# Shaping a nanobody against a ferric siderophore reductase domain

A cysteine, in a loop near the end of the target's chain, marked a site otherwise built largely from helices. The target was a ferric siderophore reductase C-terminal domain-containing protein from Actinomycetes, and the binder was a 120-residue nanobody.

Target sequence: MTPLPPAPRATVAAALTDIAALGSFFSVAAGETGGAWRPVTDAYAEGLAHLVSERTARYGTREPRIAASIVQLGHAARLWSPVLGCLVLHGVLLDLGDLQQEADGPGLRLPEPRGWTAPPGEAPISEIYRLVMTEHLARLAAGLRVKVAPRLLYGNAASALAEAAREILRARPVRGRDAGPLARSLLDTGDLRGTGVVTGPDLRFRRRSCCLYYRVPGARKCGDCALDRAR

Starting nanobody: EVQLVESGGGVVQPGGSLRLSCAASGFTLSYYDTYWYRQAAGIERELIARILSNGITSYVDSVKGRFTISRDNSENTMYLQMNSLRAEDTGLYYCAKNVDEFRFFDDKIWGQGTLVTVSS

Folding the sequences together gives this model.
């Protein structure tokens, strides 16, 4: 793979500003902001324990792995969303190397946002996969303090990917038209293979594994949930 | 527990103004995307304004330029300033948040609503 050229800093900043309007999962704080932040690598080494503990208590569950699953799902969504949004809408592959996380929340920050200019018409699938799955989600998985089945975590990552692509297409039907092909190519890559299928023009995802949310008291099943297939 | 309580509704003449409040308890308002909906009699609830956790706002076309959503994080309260009110703005106004900030497609937690009546 030929190395991608750096994107101009102003282009990266404009991309982050534009995609933030799609929703909170697309929002990455940039530059000087209030609050306490730490490198995501420190958070991954602890398996996002502060979020898992908070969610375990909030859900009222005795199974912390339920909270760990949902926290990992949410983090995957906050990684895929800005990466896909910047790429599809602005041709920028976002650099997550300096990514930070809130001390007491799931929010993400890039102090000095950087990225690469992606070639037109050719998505760098292996680089996107490495950036999100290898450099981030695999490290989070290794740091989790409760056991969660790897296929469940891969299913969560795939679901978050599909949801991010759907939102891009819904919010920007013309400029976002490549979100579907991109999501399909990524879902056919590495550990995402066999996790589910994207169907229809609205990018509906049907996953093969369950996110465990249905075990939260009073909760409904996830929309992508494998348990609904029994009907 | 988690609650949203709307207030500030009332009867107002066309062209008038009203400010609605949504007081949140049991959670930090600014960590969530939050919403104002309205419901006219016999119609489904309609999203009218949104403020994202990062502060970005958006509005449906029918209220743009007349309504302003805001929040005060120190009071854990969201607001809807409604100006240049019209008869078609009459309805029950709800604030809402997503049930869970870790999931894209989530049900919402709703307030009980506050009634706005615009009549001459």
């Amino acid at each position: 793979m030929t190395p991608l050229p750096p994107a101009p800093r102003a282009t990266v900043a404009a991309a982050l500003t534009d995609i933030a309007a799609l929703g909170s999962f697309f929002s990455v704080a940039a530059g000087e902001t209030g609050g306490a932040w730490r490198p995501v690598t420190d958070a991954y080494a602890e398996g996002l324990a502060h979020l898992v503990s908070e969610r375990t208590a909030r859900y009222g569950t005795r199974e912390p792995r339920i909270a760990a699953s949902i926290v990992q799902l949410g983090h995957a969504a906050r990684l895929w969303s800005p990466v896909l949004g910047c790429l599809v809408l602005h041709g920028v592959l976002l650099d997550l190397g300096d990514l930070q996380q809130e001390a007491d929340g799931p929010g993400l920050r890039l102090p000095e946002p950087r990225g690469w200019t992606a070639p037109p018409g050719e998505a760098p699938i292996s680089e996107i996969y490495r950036l999100v799955m290898t450099e981030h989600l695999a490290r989070l998985a290794a740091g989790l303090r409760v056991k969660v089945a790897p296929r469940l975590l891969y299913g969560n990552a795939a679901s978050a990917l599909a949801e991010a692509a759907r939102e891009i297409l819904r919010a920007r039907p013309v400029r976002g038209r490549d979100a579907g092909p991109l999501a399909r190519s990524l879902l056919d890559t590495g550990d995402l293979r066999g996790t589910g299928v994207v169907t229809g023009p609205d990018l509906r995802f049907r996953r093969r594994s369950c996110c465990l949310y249905y075990r939260v008291p009073g909760a409904r099943k996830c929309g992508d949930c494998a348990l609904d297939r029994a009907r | 527990e988690v609650q949203l309580v709307e207030s500030g509704g009332g009867v107002v003449q066309p062209g008038g103004s009203l400010r609605l409040s949504c007081a949140a308890s049991g959670f930090t308002l600014s960590y969530y995307d939050t919403y104002w909906y309205r419901q006219a009699a016999g119609i489904e609830r309609e999203l009218i304004a949104r403020i994202l956790s990062n502060g970005i706002t958006s509005y449906v076309d029918s209220v743009k330029g007349r309504f302003t959503i805001s929040r005060d994080n120190s009071e854990n309260t969201m607001y809807l300033q409604m100006n240049s009110l019209r008869a078609e703005d009459t309805g029950l106004y709800y604030c809402a948040k997503n049930v869970d900030e870790f999931r894209f497609f989530d049900d919402k937690i709703w307030g009980q609503g506050t009634l706005v009546t615009v009549s001459s």

Every structure and every change in binding here was predicted rather than measured. Numbering ran sequentially along each chain, with no antibody scheme. Each variant was built on, and compared with, the best design so far: the incumbent.

## 1. Asp33Phe

Here's the takeaway for Asp33Phe: predicted binding deteriorated. In CDR1, the aspartate had hydrogen-bonded to the target's Ser24, including its backbone. A phenyl ring cannot make those bonds, which may explain the loss, though the variant could not be placed reliably.

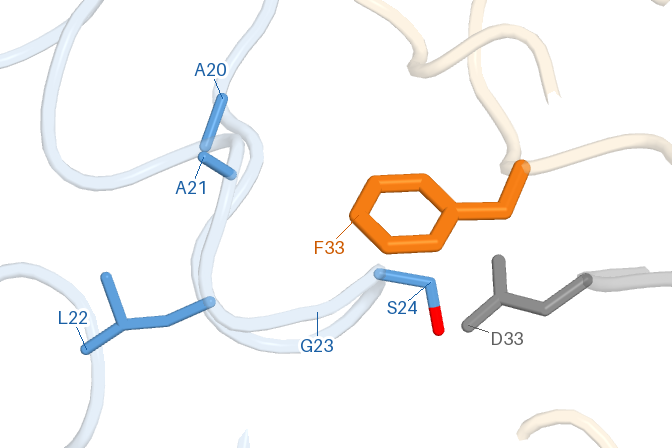
Asp33Phe, with the old side chain in gray, the new one in orange, and target residues Ala20 through Ser24 in blue. Throughout, dashed lines are the polar contacts of just the one model drawn; some don't hold up in repeat predictions, and the text doesn't count them.

## 2. Glu101Phe

Per the model, Glu101Phe probably lowered affinity for the target. This CDR3 glutamate had formed a salt bridge with the target's Arg55. The new pose was uncertain, so we can only infer that a bulky ring suited the position poorly.

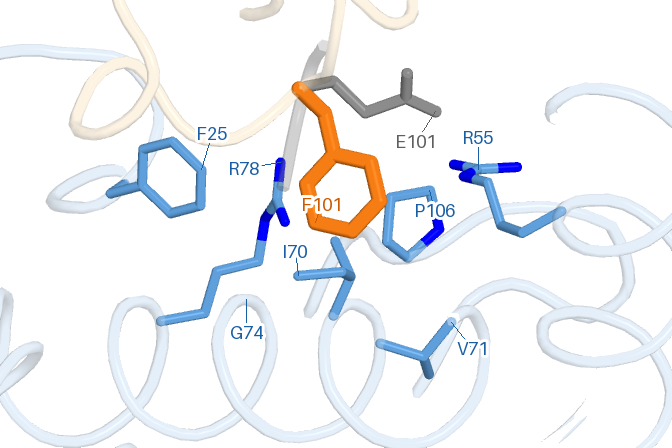
Glu101Phe, with target residues including Arg55, Ile70 and Arg78.

## 3. Asp33Leu/Phe105Trp

The likely effect of Asp33Leu/Phe105Trp, as computed, was weaker binding. Leucine gave up the group that bonded to target Ser24, while tryptophan enlarged a CDR3 ring that had rested against target Glu163. No trustworthy pose emerged, and either substitution could have been responsible.

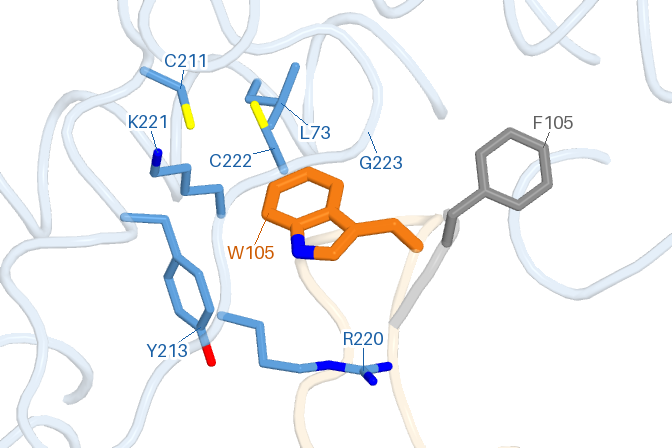
Phe105Trp, with target residues including Leu73, Tyr213 and Cys222.

## 4. Phe104Pro

In the modelled complex, the Phe104Pro variant bound more favorably than the incumbent. This CDR3 phenylalanine had touched the target's Phe25, Phe26, Ala77, Glu163 and Ala164. Proline kept only Phe25, Ala77 and Glu163, but the binder's Phe102 gained a backbone-to-backbone hydrogen bond with target Gly74. Proline restricts the backbone, so it may have held the loop in a better shape. It was carried forward.

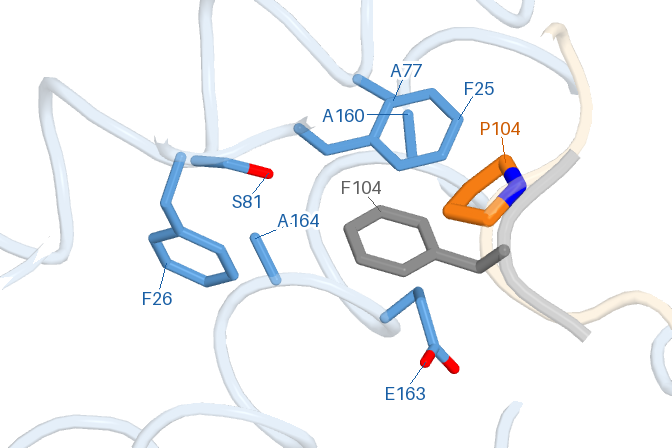
Phe104Pro, with target residues including Phe25, Ala77 and Glu163.

## 5. Pro104Ser/Phe105Gly

The takeaway for Pro104Ser/Phe105Gly was that predicted binding deteriorated sharply. Next to the proline, the incumbent's Phe105 had lain against the target's Leu73, Ser159, Glu163 and Cys222. The variant found no convincing placement. Together, the substitutions plausibly stripped away nonpolar surface and loosened CDR3.

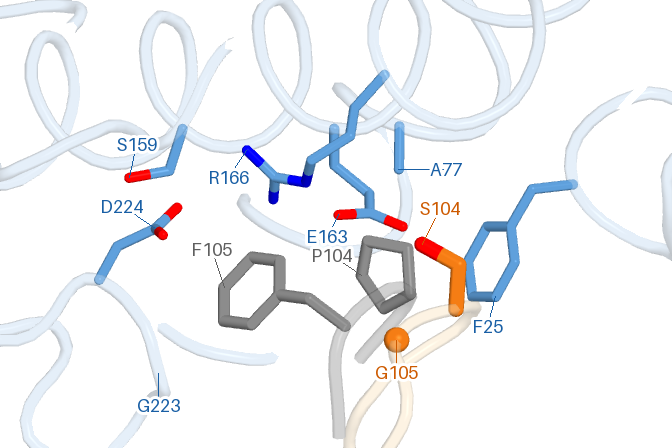
Pro104Ser/Phe105Gly laid onto the earlier design's pose, with target residues including Phe25, Ala77 and Glu163.

## 6. Tyr32His/Glu101Ala

According to the model, Tyr32His/Glu101Ala probably left affinity about the same. In CDR1, Tyr32 had only grazed target Arg58, and histidine made no lasting contact. The binder's Glu101 now used its backbone to bond to target Arg78, and alanine did likewise, while binder Asp107 gained a salt bridge with target Arg220. A backbone bond can survive a change of side chain, which may explain the tolerance. Neither substitution was kept.

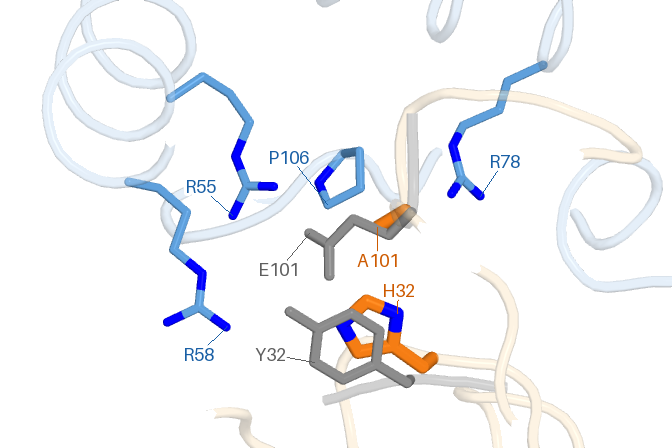
Tyr32His/Glu101Ala, with target residues Arg55, Arg58, Arg78 and Pro106.

## 7. Asn54Tyr/Phe102Tyr

The expected effect of Asn54Tyr/Phe102Tyr was that binding got weaker. In CDR2, Asn54 had hydrogen-bonded to target Ser27, which tyrosine merely brushed. In CDR3, Tyr102 kept the backbone bond to target Gly74 but lost packing against it and Leu51. The binder's Asp33 and Arg50 also lost their bonds to the target backbone at Ser24 and Ala21. The larger side chains may have unsettled this polar network, though their effects were not separated.

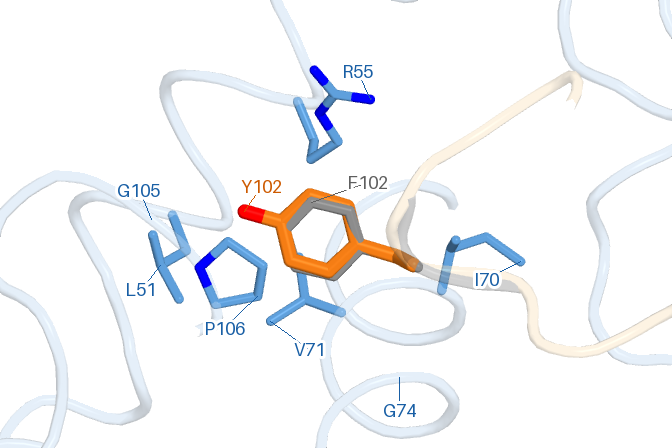
Phe102Tyr, with target residues including Leu51, Arg55, Ile70 and Gly74.

## 8. Arg103Pro

In simulations of the complex, the Arg103Pro variant was predicted to bind less favorably than the incumbent. The long CDR3 arginine had leaned on the target's Ile70, Tyr213 and Cys222. Proline lacks that reach and may have overconstrained the loop beside Pro104, but the pose was too uncertain to tell.

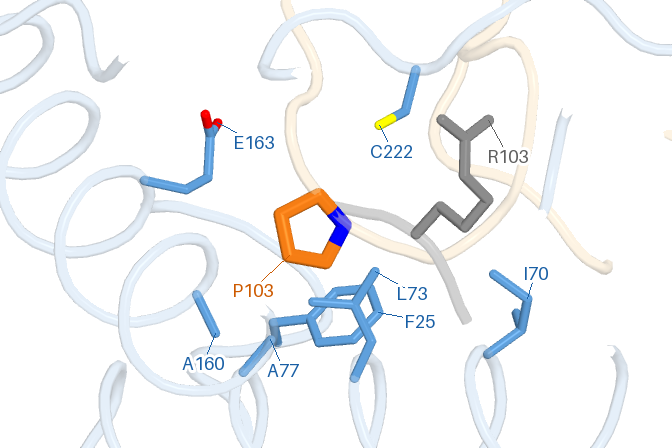
Arg103Pro, with target residues including Ile70, Leu73 and Cys222.

## 9. Asp100Tyr

Here's the takeaway for Asp100Tyr: predicted binding improved. This CDR3 aspartate had made a salt bridge with target Arg55 and a hydrogen bond with target Tyr59. Tyrosine instead settled against the target's Tyr213 and Lys221, hydrogen-bonding to the latter's backbone.

The pose shifted too. Binder Tyr31 met target Arg58, binder Glu101 bonded to target Tyr59, and binder Phe102 traded the target's Leu51, Arg55 and Val71 for Leu73. A ring able both to pack and to hydrogen-bond apparently allowed a better overall fit. This variant became the incumbent.

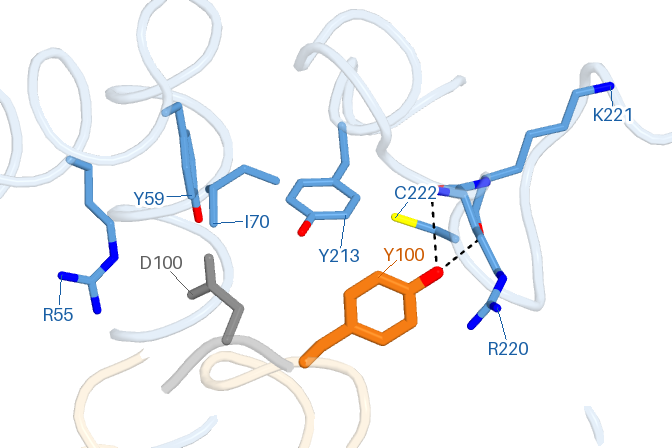
Asp100Tyr, with target residues including Arg55, Tyr59, Tyr213 and Lys221.

## 10. Val99Lys

Per the model, Val99Lys probably reduced affinity. The CDR3 valine had made only glancing contact with target Arg220. Lysine packed against that arginine but brought positive charges together, and the repulsion presumably outweighed the added contact.

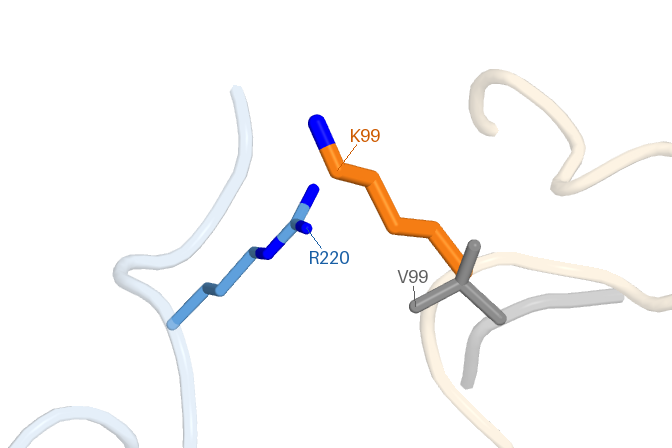
Val99Lys, with target residue Arg220.

## 11. Leu52Phe

The likely effect of Leu52Phe was that modelled binding got neither stronger nor weaker. This CDR2 leucine had covered the target's Gly23 and Ser24, and phenylalanine extended the contact to Ala21. The extra surface brought no clear benefit, so the incumbent stayed.

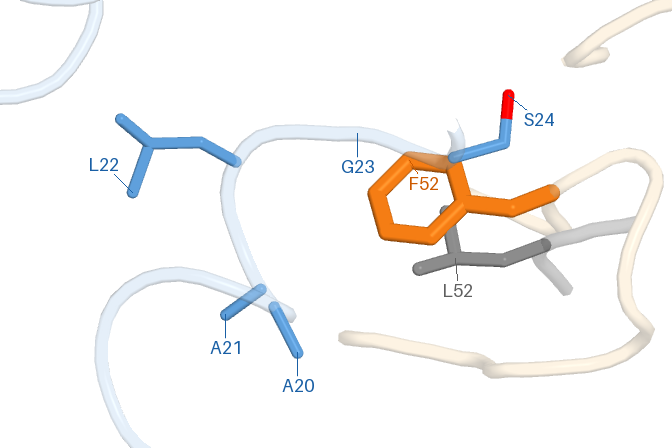
Leu52Phe, with target residues Ala20 through Ser24.

## 12. Ser53Thr/Ser58Thr

In the computed complex, the Ser53Thr/Ser58Thr variant bound more favorably than the incumbent. Both positions lay in CDR2. Ser53 had scarcely reached target Ser24, whereas Thr53 hydrogen-bonded to it through both backbone and side chain. Binder position 58 had no steady contact before or after. The new bonds offered a plausible explanation, but neither substitution was tested alone. Both were carried forward.

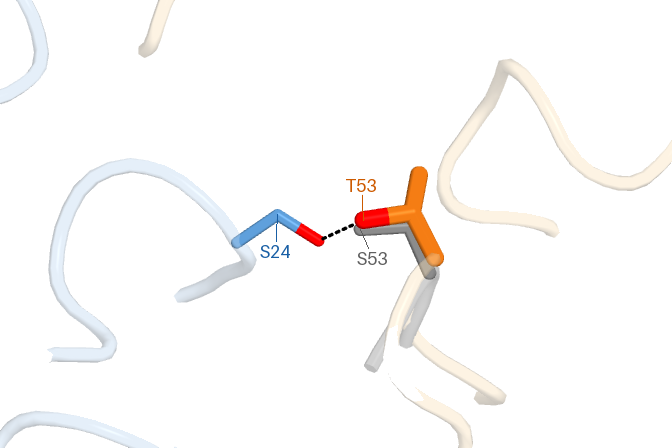
Ser53Thr, with target residue Ser24.

## 13. Leu52Phe/Lys108Leu

For Leu52Phe/Lys108Leu, the takeaway was that predicted binding improved. The binder's Leu52 had by now touched only target Gly23, while phenylalanine spread across Ala21, Leu22, Gly23 and Ser24. Position 108, in CDR3, made no persistent contact as either residue. Meanwhile, target Ser24 lost its bonds to binder Thr53 and its packing with binder Asp33.

Remember that Leu52Phe alone had made little difference earlier. The gain could have come from Lys108Leu, from the ring's new surroundings, or from both; the contacts did not settle it. Both substitutions were kept.

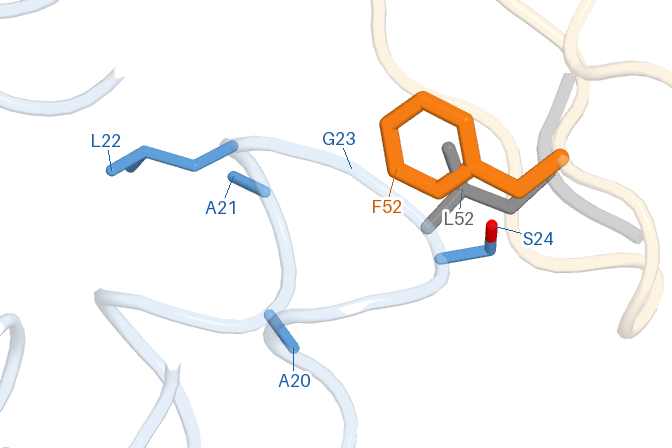
Leu52Phe, with target residues Ala20, Ala21, Leu22, Gly23 and Ser24.

## 14. Phe105Arg

By the model's account, Phe105Arg probably lowered affinity. In this incumbent, the CDR3 ring had lain along the target's helical Glu163, Arg166, Glu167 and Arg170. Arginine retained only Glu167 and Arg170, placing its charge near the latter's, and binder Tyr100 lost its packing with target Arg220. The binder's Asp106 and Asp107 gained salt bridges with target Arg166 and Arg204, but these apparently could not offset the repulsion and lost packing.

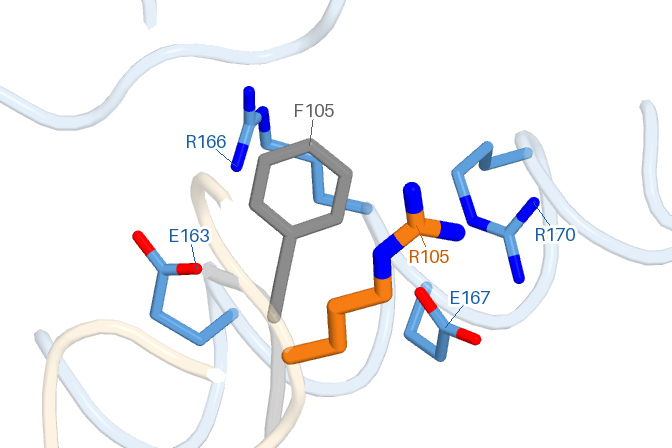
Phe105Arg, with target residues Glu163, Arg166, Glu167 and Arg170.

## What this target wanted from a binder

The best design was variant 13, carrying Leu52Phe/Ser53Thr/Ser58Thr/Asp100Tyr/Phe104Pro/Lys108Leu. It was predicted to bind far better than the starting nanobody, with a confidently modelled interface.

Final sequence: EVQLVESGGGVVQPGGSLRLSCAASGFTLSYYDTYWYRQAAGIERELIARIFTNGITTYVDSVKGRFTISRDNSENTMYLQMNSLRAEDTGLYYCAKNVYEFRPFDDLIWGQGTLVTVSS

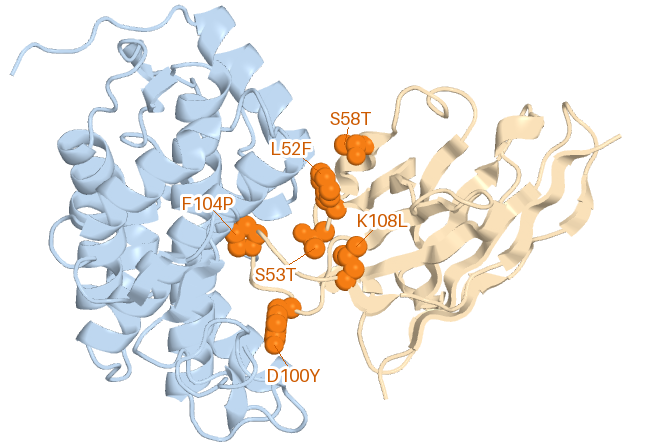
The whole final complex, with the target in pale blue, the binder in pale orange, and side chains that differ from the start as orange spheres.

The predictions favored an interface carried mainly by CDR3. They preferred tyrosine at 100, against the target's Tyr213 and its Arg220 to Cys222 loop, and proline at 104, against target Phe25 and Ala77. Phenylalanines remained at 102, on the target's nonpolar Ile70 and Leu73, and at 105, along the helix bearing target Glu163. Charged residues found partners in the final pose: binder Glu101 with target Arg55 and Arg58, although alanine had been tolerated there earlier, and binder Arg103 with target Glu163 and Asp224.

Along the target's Ala21 to Ser27 stretch, the predictions favored keeping the binder's hydrogen-bonding Asp33, Arg50 and Asn54. Phe52 with Leu108, and Thr53 with Thr58, were favored as pairs, with no single member shown to be responsible.

They disfavored nonpolar replacements at binder position 33, a bulky ring at 101, proline at 103, and small, flexible residues at 104 and 105 together. They also argued against positive charge at 99 or 105, where it faced the target's Arg220 or Arg170.